# Designing a minibinder for the edge of a HypA strand

HypA is a hydrogenase maturation factor, a protein that helps deliver nickel to hydrogenases. This version comes from Bacillaceae, and the sequence may cover just one domain.

Target sequence: MHEMALMGEIVHLIEQDARSKEMKQVKKVELLVGTLSNVLPDALQFAFDVYKVQADNCLTADAELVIHMERARAICAICGKEYEPATKITQCPTCLLPSGNIVAGETFRILAYEGSLTT

The binder is an 85-residue miniprotein.

Starting design: GRRYQLVVTVKALGDGDEENVRVWEVRPEGPIIRPEYRGSASDALVSVTVAFDDDGNARVIDVEVEPADGSDAEYEVTAEIVRIN

This is the structural model for those sequences.
């Protein structure tokens, strides 16, 4: 499952970073997910719930995942109109040409995480 | 682009030993982030202001903390920002 593999990488990266900061537990993970990122939030949540009950990671059993959605934006290279595209293949609503450059909405990254130095 | 990590540590003073850490990835060209922190020992609202220069250096220029619940709780707070790429 695509989101399962993505979540595995996220948990691994957070574990490495948290260990480098001598954190004992991770209680909250926040992701920034663009509407054009080709990533399903419900599938990410399912994957997170699977990883957090495993004994071999830094997540607490009650750890929370917060997914922040990034709205899509495009700017027409011809007329400069800024608009919200529904897909990566997008048409400027003014020019009616495929002239829009995506400038937001493709993000998939760890925004923040939180934990404790003590148990 | 340039990526930074903002690390904020909050410890409620008085009863309890828990130190809570929140780590943000920050980008100067991205959305402005105003970090708020809520610790498990006592809820705290932490506002951190970061300055970026033309050379891509970042520094913390202000840290404010208050109890989220209006109590008299006091906190020891640290905030650091470093470039990670």
């Amino acid at each position: 499952m695509h989101e399962m593999a993505l979540m595995g990488e996220i948990v691994h990266l957070i574990e490495q970073d948290a260990r480098s900061k001598e954190m004992k537990q991770v209680k909250k993970v926040e992701l920034l997910v663009g509407t054009l990122s080709n990533v399903l939030p419900d599938a990410l949540q399912f994957a997170f719930d699977v990883y957090k009950v495993q004994a071999d990671n830094c997540l607490t059993a009650d750890a929370e995942l917060v997914i922040h959605m990034e709205r899509a934006r495009a700017i027409c290279a011809i007329c400069g109109k800024e608009y919200e595209p529904a897909t990566k293949i997008t048409q400027c609503p003014t020019c009616l040409l495929p002239s829009g450059n995506i400038v937001a909405g493709e993000t998939f990254r760890i925004l923040a995480y939180e934990g404790s130095l003590t148990t | 682009g340039r990526r930074y990590q903002l690390v904020v540590t909050v410890k409620a003073l008085g009863d309890g030993d828990e130190e809570n850490v929140r780590v943000w990835e920050v980008r100067p060209e991205g959305p402005i982030i105003r970090p708020e922190y809520r610790g498990s020992a006592s809820d705290a609202l932490v506002s951190v202001t970061v300055a970026f220069d033309d050379d891509g250096n970042a520094r913390v220029i202000d840290v404010e903390v208050e109890p989220a619940d209006g109590s008299d709780a006091e906190y020891e707070v640290t905030a650091e920002i470093v470039r990670i790429n």

The site centres on the target's strand from Arg109 to Ser116. Around it lie the target's Lys27, Lys28 and Glu30 on a neighbouring strand, Asp17 and Lys21 on a helix, and Met23, Leu117 and Thr118 in loops. The binder's second strand pairs with the central strand, backbone to backbone.

Every structure here, and every gain, loss or tie, is computed rather than measured. Each candidate is built from, and compared with, the incumbent, meaning the best design so far. Mutations are always in the binder.

## The paired strand and its flanks

Q: The first candidate puts isoleucine in place of Val23, a second-strand residue that rests against the target's Lys21 and Tyr113 and pairs with the Tyr113 backbone. Might this make a weaker binder?

A: Yes, a much weaker one is predicted, with no reliable bound arrangement. Isoleucine adds only a methylene group, so the space between the target's helix and strand is probably tight.

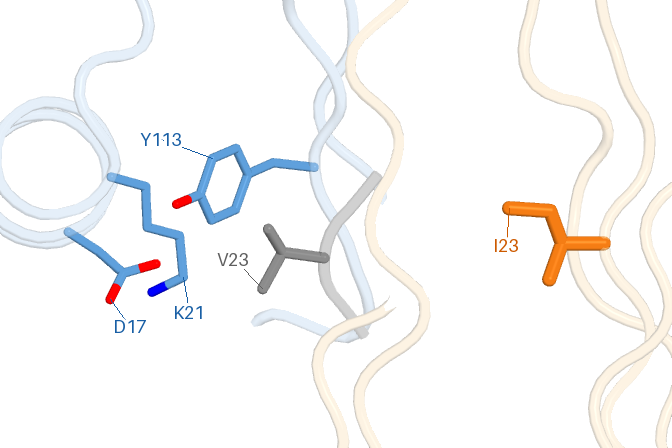
Isoleucine in place of Val23, overlaid on the earlier pose near the target's Asp17, Lys21 and Tyr113, with the old side chain gray, the new one orange and the target blue. The close-ups each come from a single predicted structure, whose polar contacts are dashed; some don't hold up in repeat predictions, and the text doesn't count them.

Q: Next come arginine in place of Gln5, glutamine in place of Glu18 and valine in place of Asn20. First-strand Gln5 hydrogen-bonds to the target's Asp17 and Lys21, while Glu18 forms a salt bridge, and Asn20 a hydrogen bond, with the target's Lys27. Does that leave binding better or worse?

A: Far worse, by prediction, and the binder cannot be placed with confidence. Stripping Lys27 of its partners could be responsible, as could bringing a positive charge near Lys21.

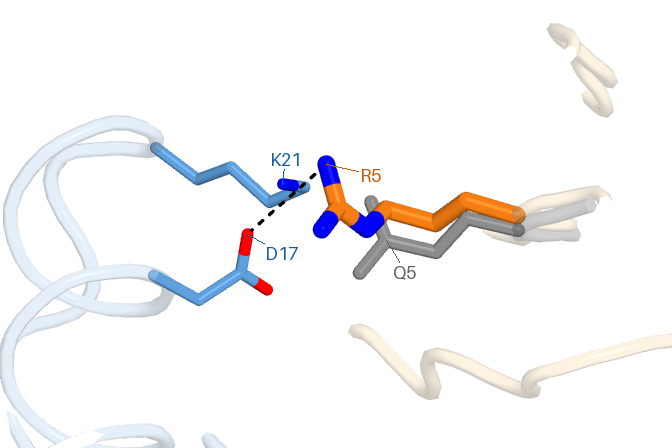
Arginine in place of Gln5, beside the target's Asp17 and Lys21.

Q: First-strand Val7 leans on the target's Lys21. In the binder's loops, Glu18 pairs with the target's Lys27, and Arg27 sits near the similarly charged target Arg109. Is binding gained or reduced with proline in place of Val7, serine in place of Glu18 and lysine in place of Arg27?

A: Predicted binding is sharply reduced, and the pose moves. Ser18 finds no lasting partner, while the proline and lysine only graze their neighbours. The lost salt bridge may matter, and proline, lacking a backbone NH, may disturb its strand.

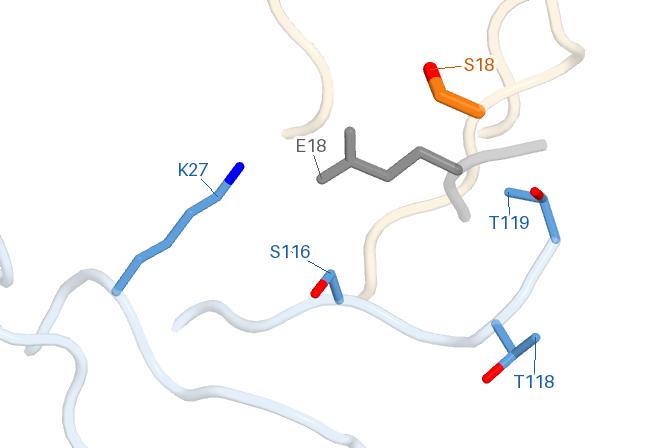
Serine in place of Glu18, with the target's Lys27, Ser116, Thr118 and Thr119.

Q: Asn20 bonds to the target's Lys27, Val23 meets its Lys21 and Tyr113, and third-strand Tyr37 lies against its Glu114. Briefly: arginine in place of Asn20, phenylalanine in place of both Val23 and Tyr37, and binding?

A: Severely impaired in the prediction, with no trustworthy pose. A ring may overfill the space around position 23, and arginine may repel Lys27, but the effects cannot be separated.

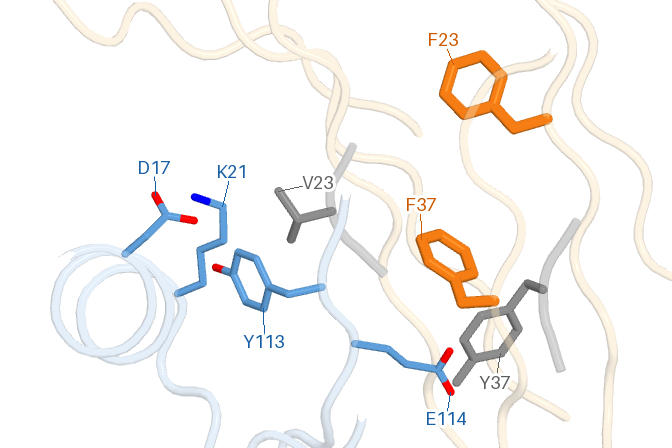
Phenylalanine in place of Val23 and Tyr37, overlaid on the earlier pose near the target's Lys21, Tyr113 and Glu114.

Q: What would you predict for target engagement with arginine in place of Asn20, partner of the target's Lys27, and tyrosine in place of Val23, neighbour of its Lys21 and Tyr113?

A: Probably much weaker engagement; again no dependable complex emerges. Tyr37 is intact this time, so the arginine and a ring at position 23 seem sufficient to do the damage.

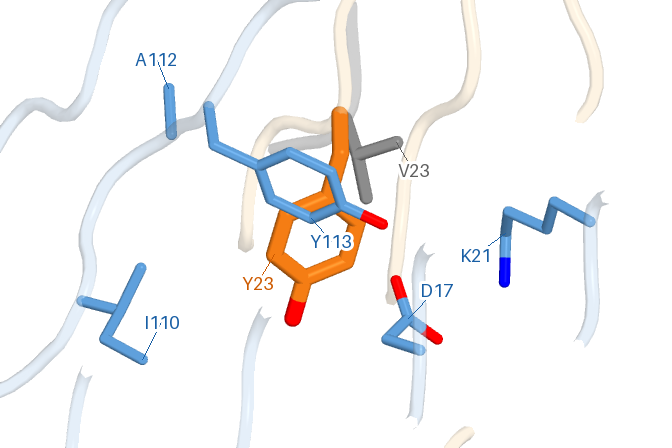
Tyrosine in place of Val23, among the target's Asp17, Lys21, Ala112 and Tyr113.

Q: Second-strand Arg22 forms salt bridges with the target's Glu30 and Glu114 and packs against the latter, but also lies near its positive Lys28. I wonder, does leucine in place of Arg22 weaken the binder?

A: No, it is predicted to be stronger, and this becomes the incumbent. Leucine keeps only the packing against Glu114. In this setting, relief from Lys28's repulsion may outweigh the salt bridges, which often contribute little when exposed to water.

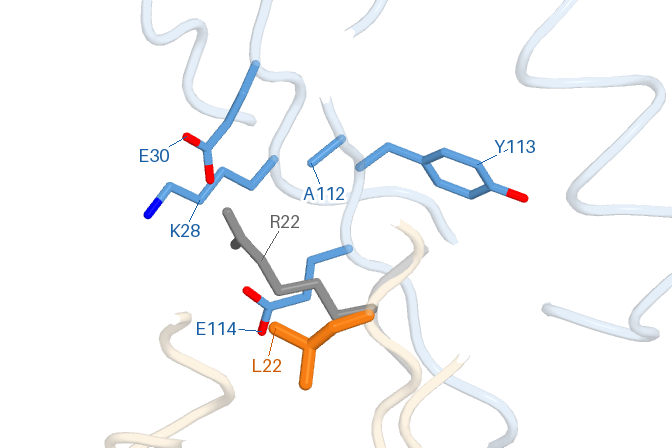
Leucine in place of Arg22, facing the target's Lys28, Glu30 and Glu114.

## The two ends of the paired strand

Q: This candidate has arginine in place of Gln5, serine in place of Asp17 and glutamine in place of Glu19. Gln5 bonds to the target's Asp17 and Lys21. In the loop, the binder's own Asp17 brushes the target's Thr118, and Glu19 holds its Leu117 through backbone and packing. Is binding better or worse?

A: Much worse, as modelled. Ser17 bonds to the target's Ser116 and Leu117, and Gln19 still touches Leu117 but moves its backbone bond to the target's Gly115. Arg5 has no stable contact, so the rearranged loop may fail to compensate for losing hold of the helix.

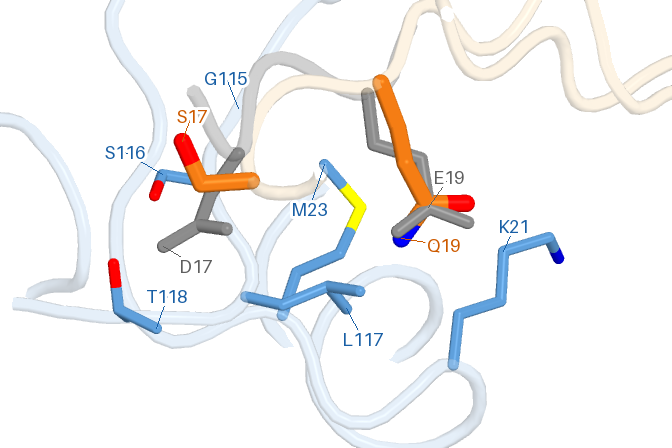
Glutamine in place of Glu19 and serine in place of Asp17, with the old binder overlaid on the new pose near the target's Gly115, Ser116, Leu117 and Thr118.

Q: At the strand's other end, Trp24 covers the target's Ala112, while Glu25 makes a salt bridge to its Arg109 and pairs with its Leu111 backbone. Is binding gained or reduced with phenylalanine in place of Trp24 and aspartate in place of Glu25?

A: Gained, the prediction says, and both mutations carry forward. The smaller side chains keep the same contacts. They may fit more neatly, but the contacts do not explain the gain or say which mutation provides it.

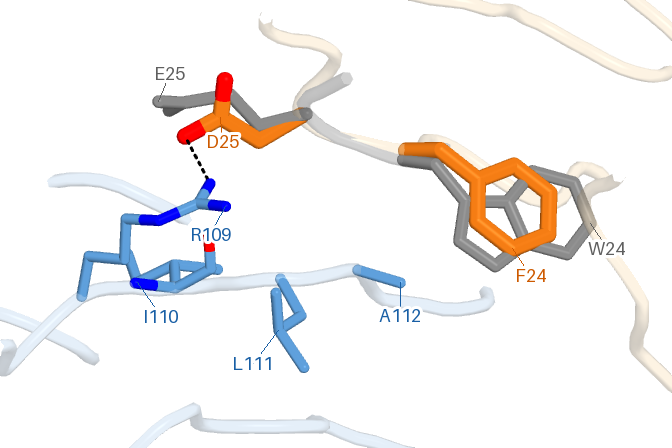
Phenylalanine in place of Trp24 and aspartate in place of Glu25, along the target's Arg109, Leu111 and Ala112.

Q: Second-strand Val21 nestles against the target's Met23 and Leu117 and pairs with its Gly115 backbone. In short, what does serine in place of Val21 do?

A: It greatly impairs predicted binding. The backbone bond survives, but the packing disappears. A small polar side chain probably cannot cover this hydrophobic patch.

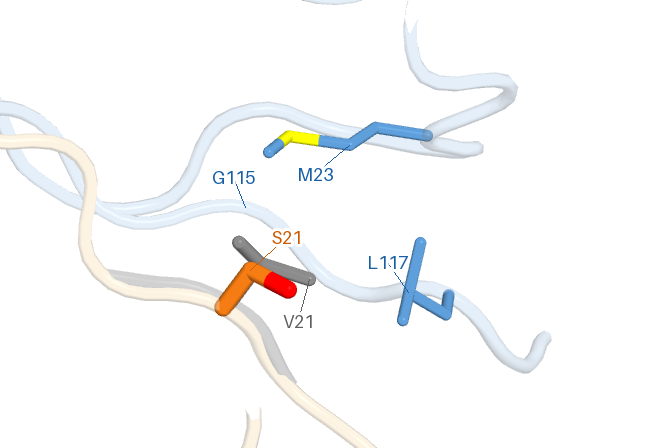
Serine in place of Val21, beside the target's Met23, Gly115 and Leu117.

Q: Gln5 bonds to the target's Asp17 and Lys21, and Glu19 holds its Leu117. What follows for engagement from leucine in place of Gln5 and arginine in place of Glu19?

A: Probably far weaker engagement, in a different pose. Arg19 lies against the target's Met23 and Leu117 and bonds to its Gly115 backbone, while Leu5 loses touch with the target. Leucine's side chain cannot hydrogen-bond, which may contribute, as may the charge reversal in the loop.

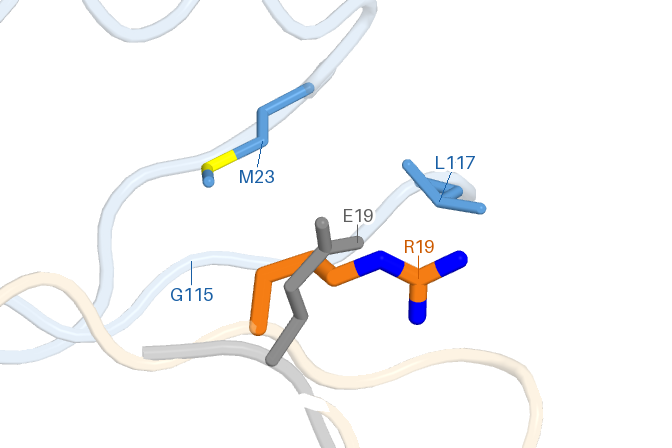
Arginine in place of Glu19, with the old binder overlaid on the new pose near the target's Met23, Gly115 and Leu117.

## Around the target's Glu114

Q: Leu22 rests on the target's Glu114, whereas third-strand Gly39 and fourth-strand Thr49 make no regular target contact. Could you tell me whether arginine in place of Leu22, aspartate in place of Gly39 and serine in place of Thr49 make a weaker binder?

A: Not weaker; stronger, in fact, by prediction, and this is the new incumbent. Arg22 regains its salt bridges and its proximity to Lys28, and also packs on the target's Ala112. Ser49 makes no lasting contact, and Asp39 sits near Glu114 despite their shared charge.

The binder's Asn20, Tyr37 and Ser40 now engage Glu114, while its Ala41 lets go. That reorganisation may explain the gain. Since leucine won earlier, the preference at position 22 may depend on its surroundings.

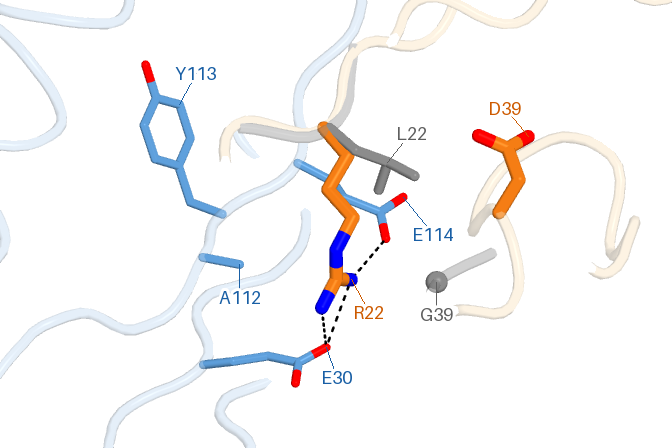
Arginine in place of Leu22 and aspartate in place of Gly39, near the target's Glu30, Ala112 and Glu114.

Q: Glu19 holds the target's Leu117, and Val23 sits against its Lys21 and Tyr113. Do tryptophan in place of Glu19 and alanine in place of Val23 leave binding better or worse?

A: Far worse in the prediction, with no convincing placement. Alanine may underfill the space that larger residues seem to crowd, though the bulky tryptophan could equally be responsible.

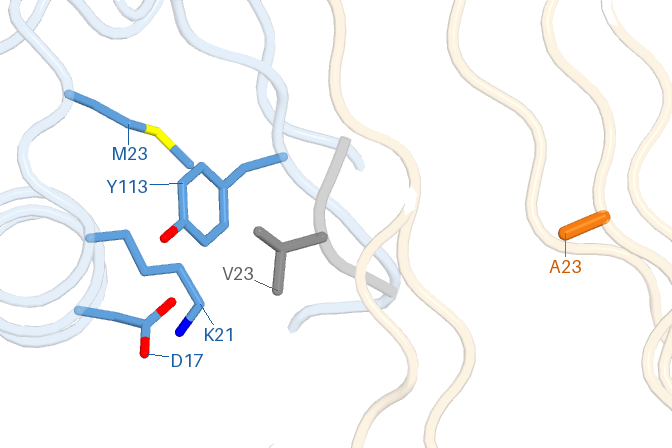
Alanine in place of Val23, overlaid on the earlier pose near the target's Lys21, Met23 and Tyr113.

Q: Loop residue Ile32 has no steady hold on the target, and Asp39 lies near its Glu114. Is binding gained or reduced with valine in place of Ile32 and glycine in place of Asp39?

A: Heavily reduced, as computed. Neither new residue engages the target. The binder's Asn20 and Ser40 lose hydrogen bonds to Glu114, and Arg22 leaves the target's Ala112. Asp39 may help shape this region, glycine being flexible and a poor strand former, but Val32 cannot be ruled out.

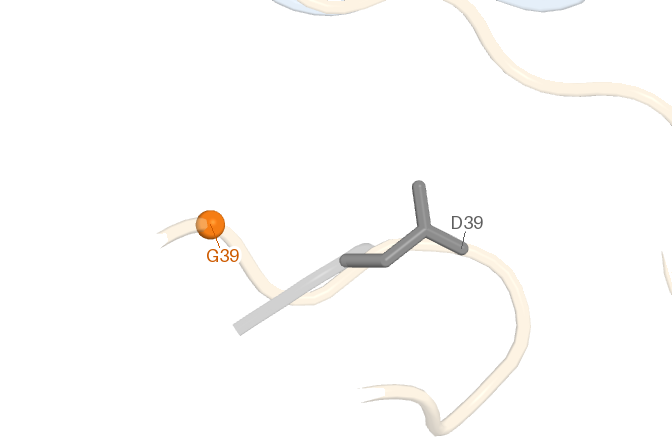
Glycine in place of Asp39, with the old binder overlaid on the new pose and no target residue close enough to draw.

Q: Glu18 pairs with the target's Lys27, Arg27 touches its Arg109, and Asp39 neighbours its Glu114. Briefly: arginine in place of Glu18, histidine in place of Arg27, isoleucine in place of Asp39, and binding?

A: Badly impaired, by prediction, with no credible pose. Arg18 would turn an attraction to the target's Lys27 into a repulsion, a plausible cause alongside the loss of Asp39.

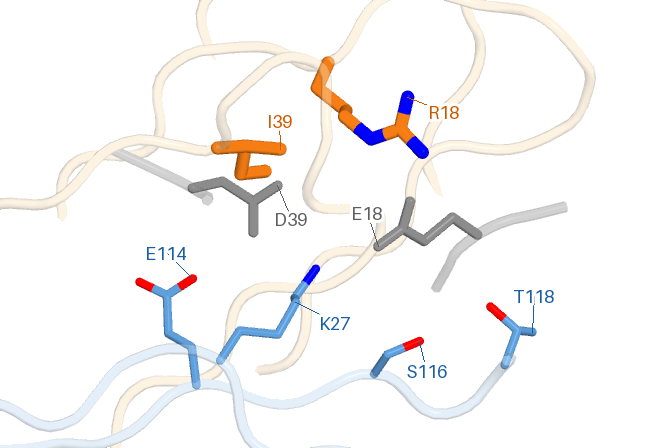
Arginine in place of Glu18 and isoleucine in place of Asp39, overlaid on the earlier pose near the target's Lys27 and Glu114.

Q: Arg22 bridges the target's Glu30 and Glu114, and Tyr37 and Asp39 also adjoin Glu114. What do you expect from tryptophan in place of Arg22, leucine in place of Tyr37 and glutamate in place of Asp39?

A: Probably weaker engagement. Trp22 spreads over the target's Lys28, Glu30, Ala112 and Glu114, hydrogen-bonding to the last, and Glu39 remains near that like charge. However, Leu37 falls out of contact and the binder's Asn20 releases Glu114. The broader packing apparently does not repay what is lost.

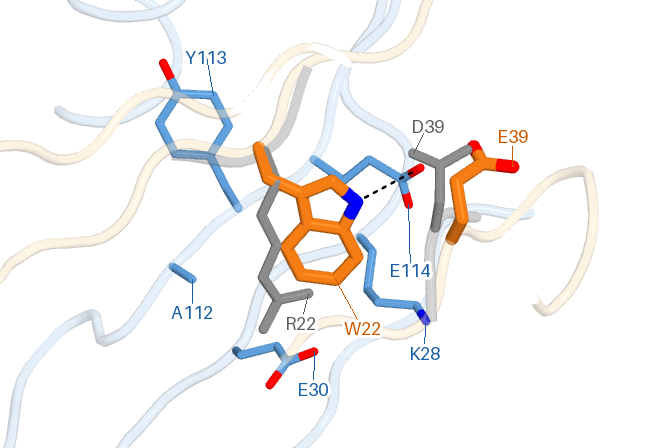
Tryptophan in place of Arg22 and glutamate in place of Asp39, by the target's Lys28, Glu30, Ala112 and Glu114.

## The target's Arg109 and the binder's third strand

Q: Arg27 packs against the target's Arg109 although both are positive. Might isoleucine in place of Arg27 make a weaker binder?

A: Not weaker, just about equivalent in the prediction, so the incumbent stays. Isoleucine keeps the packing without the charge, suggesting that the repulsion costs little.

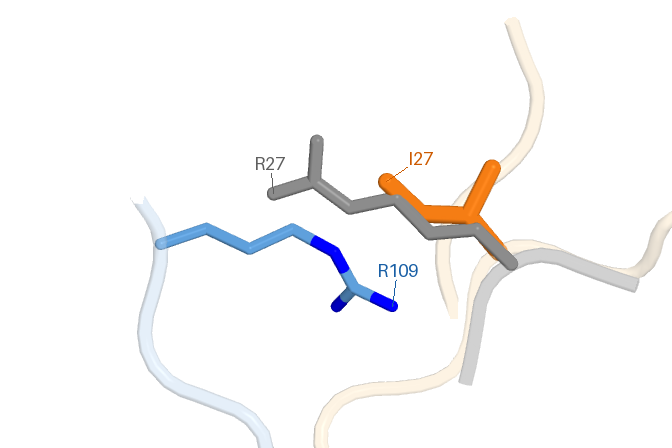
Isoleucine in place of Arg27, next to the target's Arg109.

Q: Arg27 touches the target's Arg109, Tyr37 lies on its Glu114, and Arg38 skims that glutamate. Is binding better or worse with glutamine in place of Arg27, phenylalanine in place of Tyr37 and lysine in place of Arg38?

A: Neither; predicted binding looks about equal, and the mutations are not kept. Gln27 still packs on Arg109, Phe37 and Lys38 only brush Glu114, and Arg22 slips off the target's Ala112. The tyrosine hydroxyl appears dispensable in this combination.

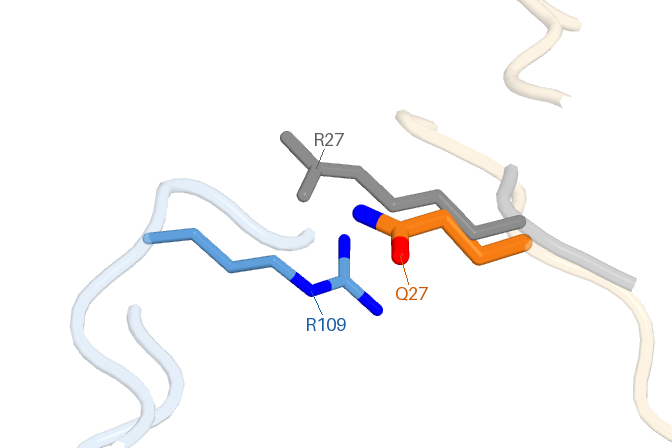
Glutamine in place of Arg27, next to the target's Arg109.

Q: Asp25 forms a salt bridge with the target's Arg109, plus backbone hydrogen bonds to that residue and to the target's Leu111. Is binding gained or reduced with isoleucine in place of Asp25?

A: Neither; it is essentially unchanged as modelled, and the incumbent stands. The salt bridge goes, the backbone bonds remain, and Arg22 is no longer close to the target's Lys28. Strand pairing, which suits isoleucine, probably matters more here than charge.

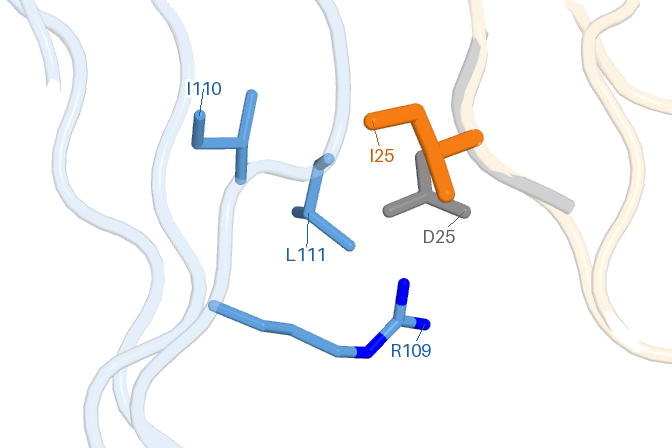
Isoleucine in place of Asp25, along the target's Arg109, Ile110 and Leu111.

Q: Tyr37 lies against the target's Glu114. What does asparagine in place of Tyr37 do?

A: It strongly impairs predicted binding. Asn37 makes no lasting target contact and Arg22 comes off the target's Ala112, although Asp25 gains packing on its Leu111. Since candidates with phenylalanine or leucine here fare less badly, nonpolar bulk may support this part of the binder.

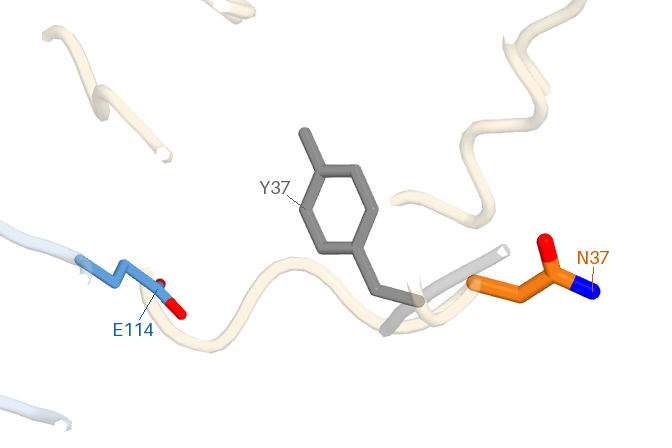
Asparagine in place of Tyr37, near the target's Glu114.

## What this site asks of a binder

The best design is the one that restores Arg22. Relative to the start, it has phenylalanine in place of Trp24, aspartate in place of both Glu25 and Gly39, and serine in place of Thr49. It is predicted to bind far better, with a confidently modelled interface.

Final design: GRRYQLVVTVKALGDGDEENVRVFDVRPEGPIIRPEYRDSASDALVSVSVAFDDDGNARVIDVEVEPADGSDAEYEVTAEIVRIN

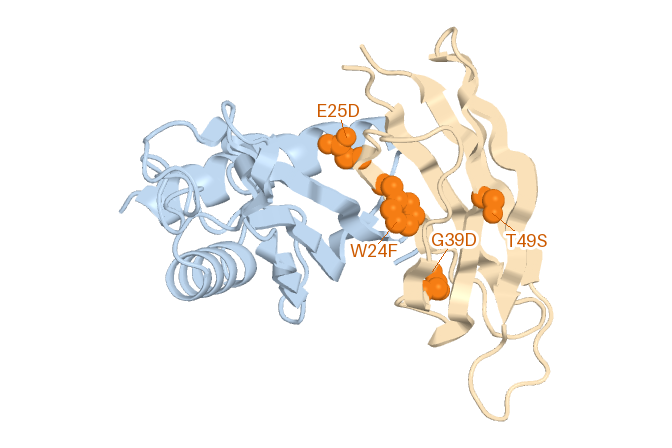
The final complex, with the target pale blue, the binder pale orange and side chains that differ from the start as orange spheres.

The predictions favor a binder strand paired with the target's Leu111, Tyr113 and Gly115. It wants hydrophobic Val21 against the target's Met23 and Leu117, and compact Val23 against its Lys21 and Tyr113. Phe24, introduced together with Asp25, covers the target's Ala112.

Around the target's Glu114, they favor an aromatic ring at binder position 37 and the combination of Arg22 and Asp39, with hydrogen bonds from Asn20 and Ser40. The binder's polar Gln5, Glu18, Glu19 and Asn20 are worth keeping, though none was changed alone. Binder positions 25 and 27 are forgiving, and each accepts isoleucine.

What the predictions discourage is extra bulk at binder position 23, a small polar residue at 21 or 37 and, more tentatively, glycine at 39 or positive charges facing the target's Lys21 and Lys27.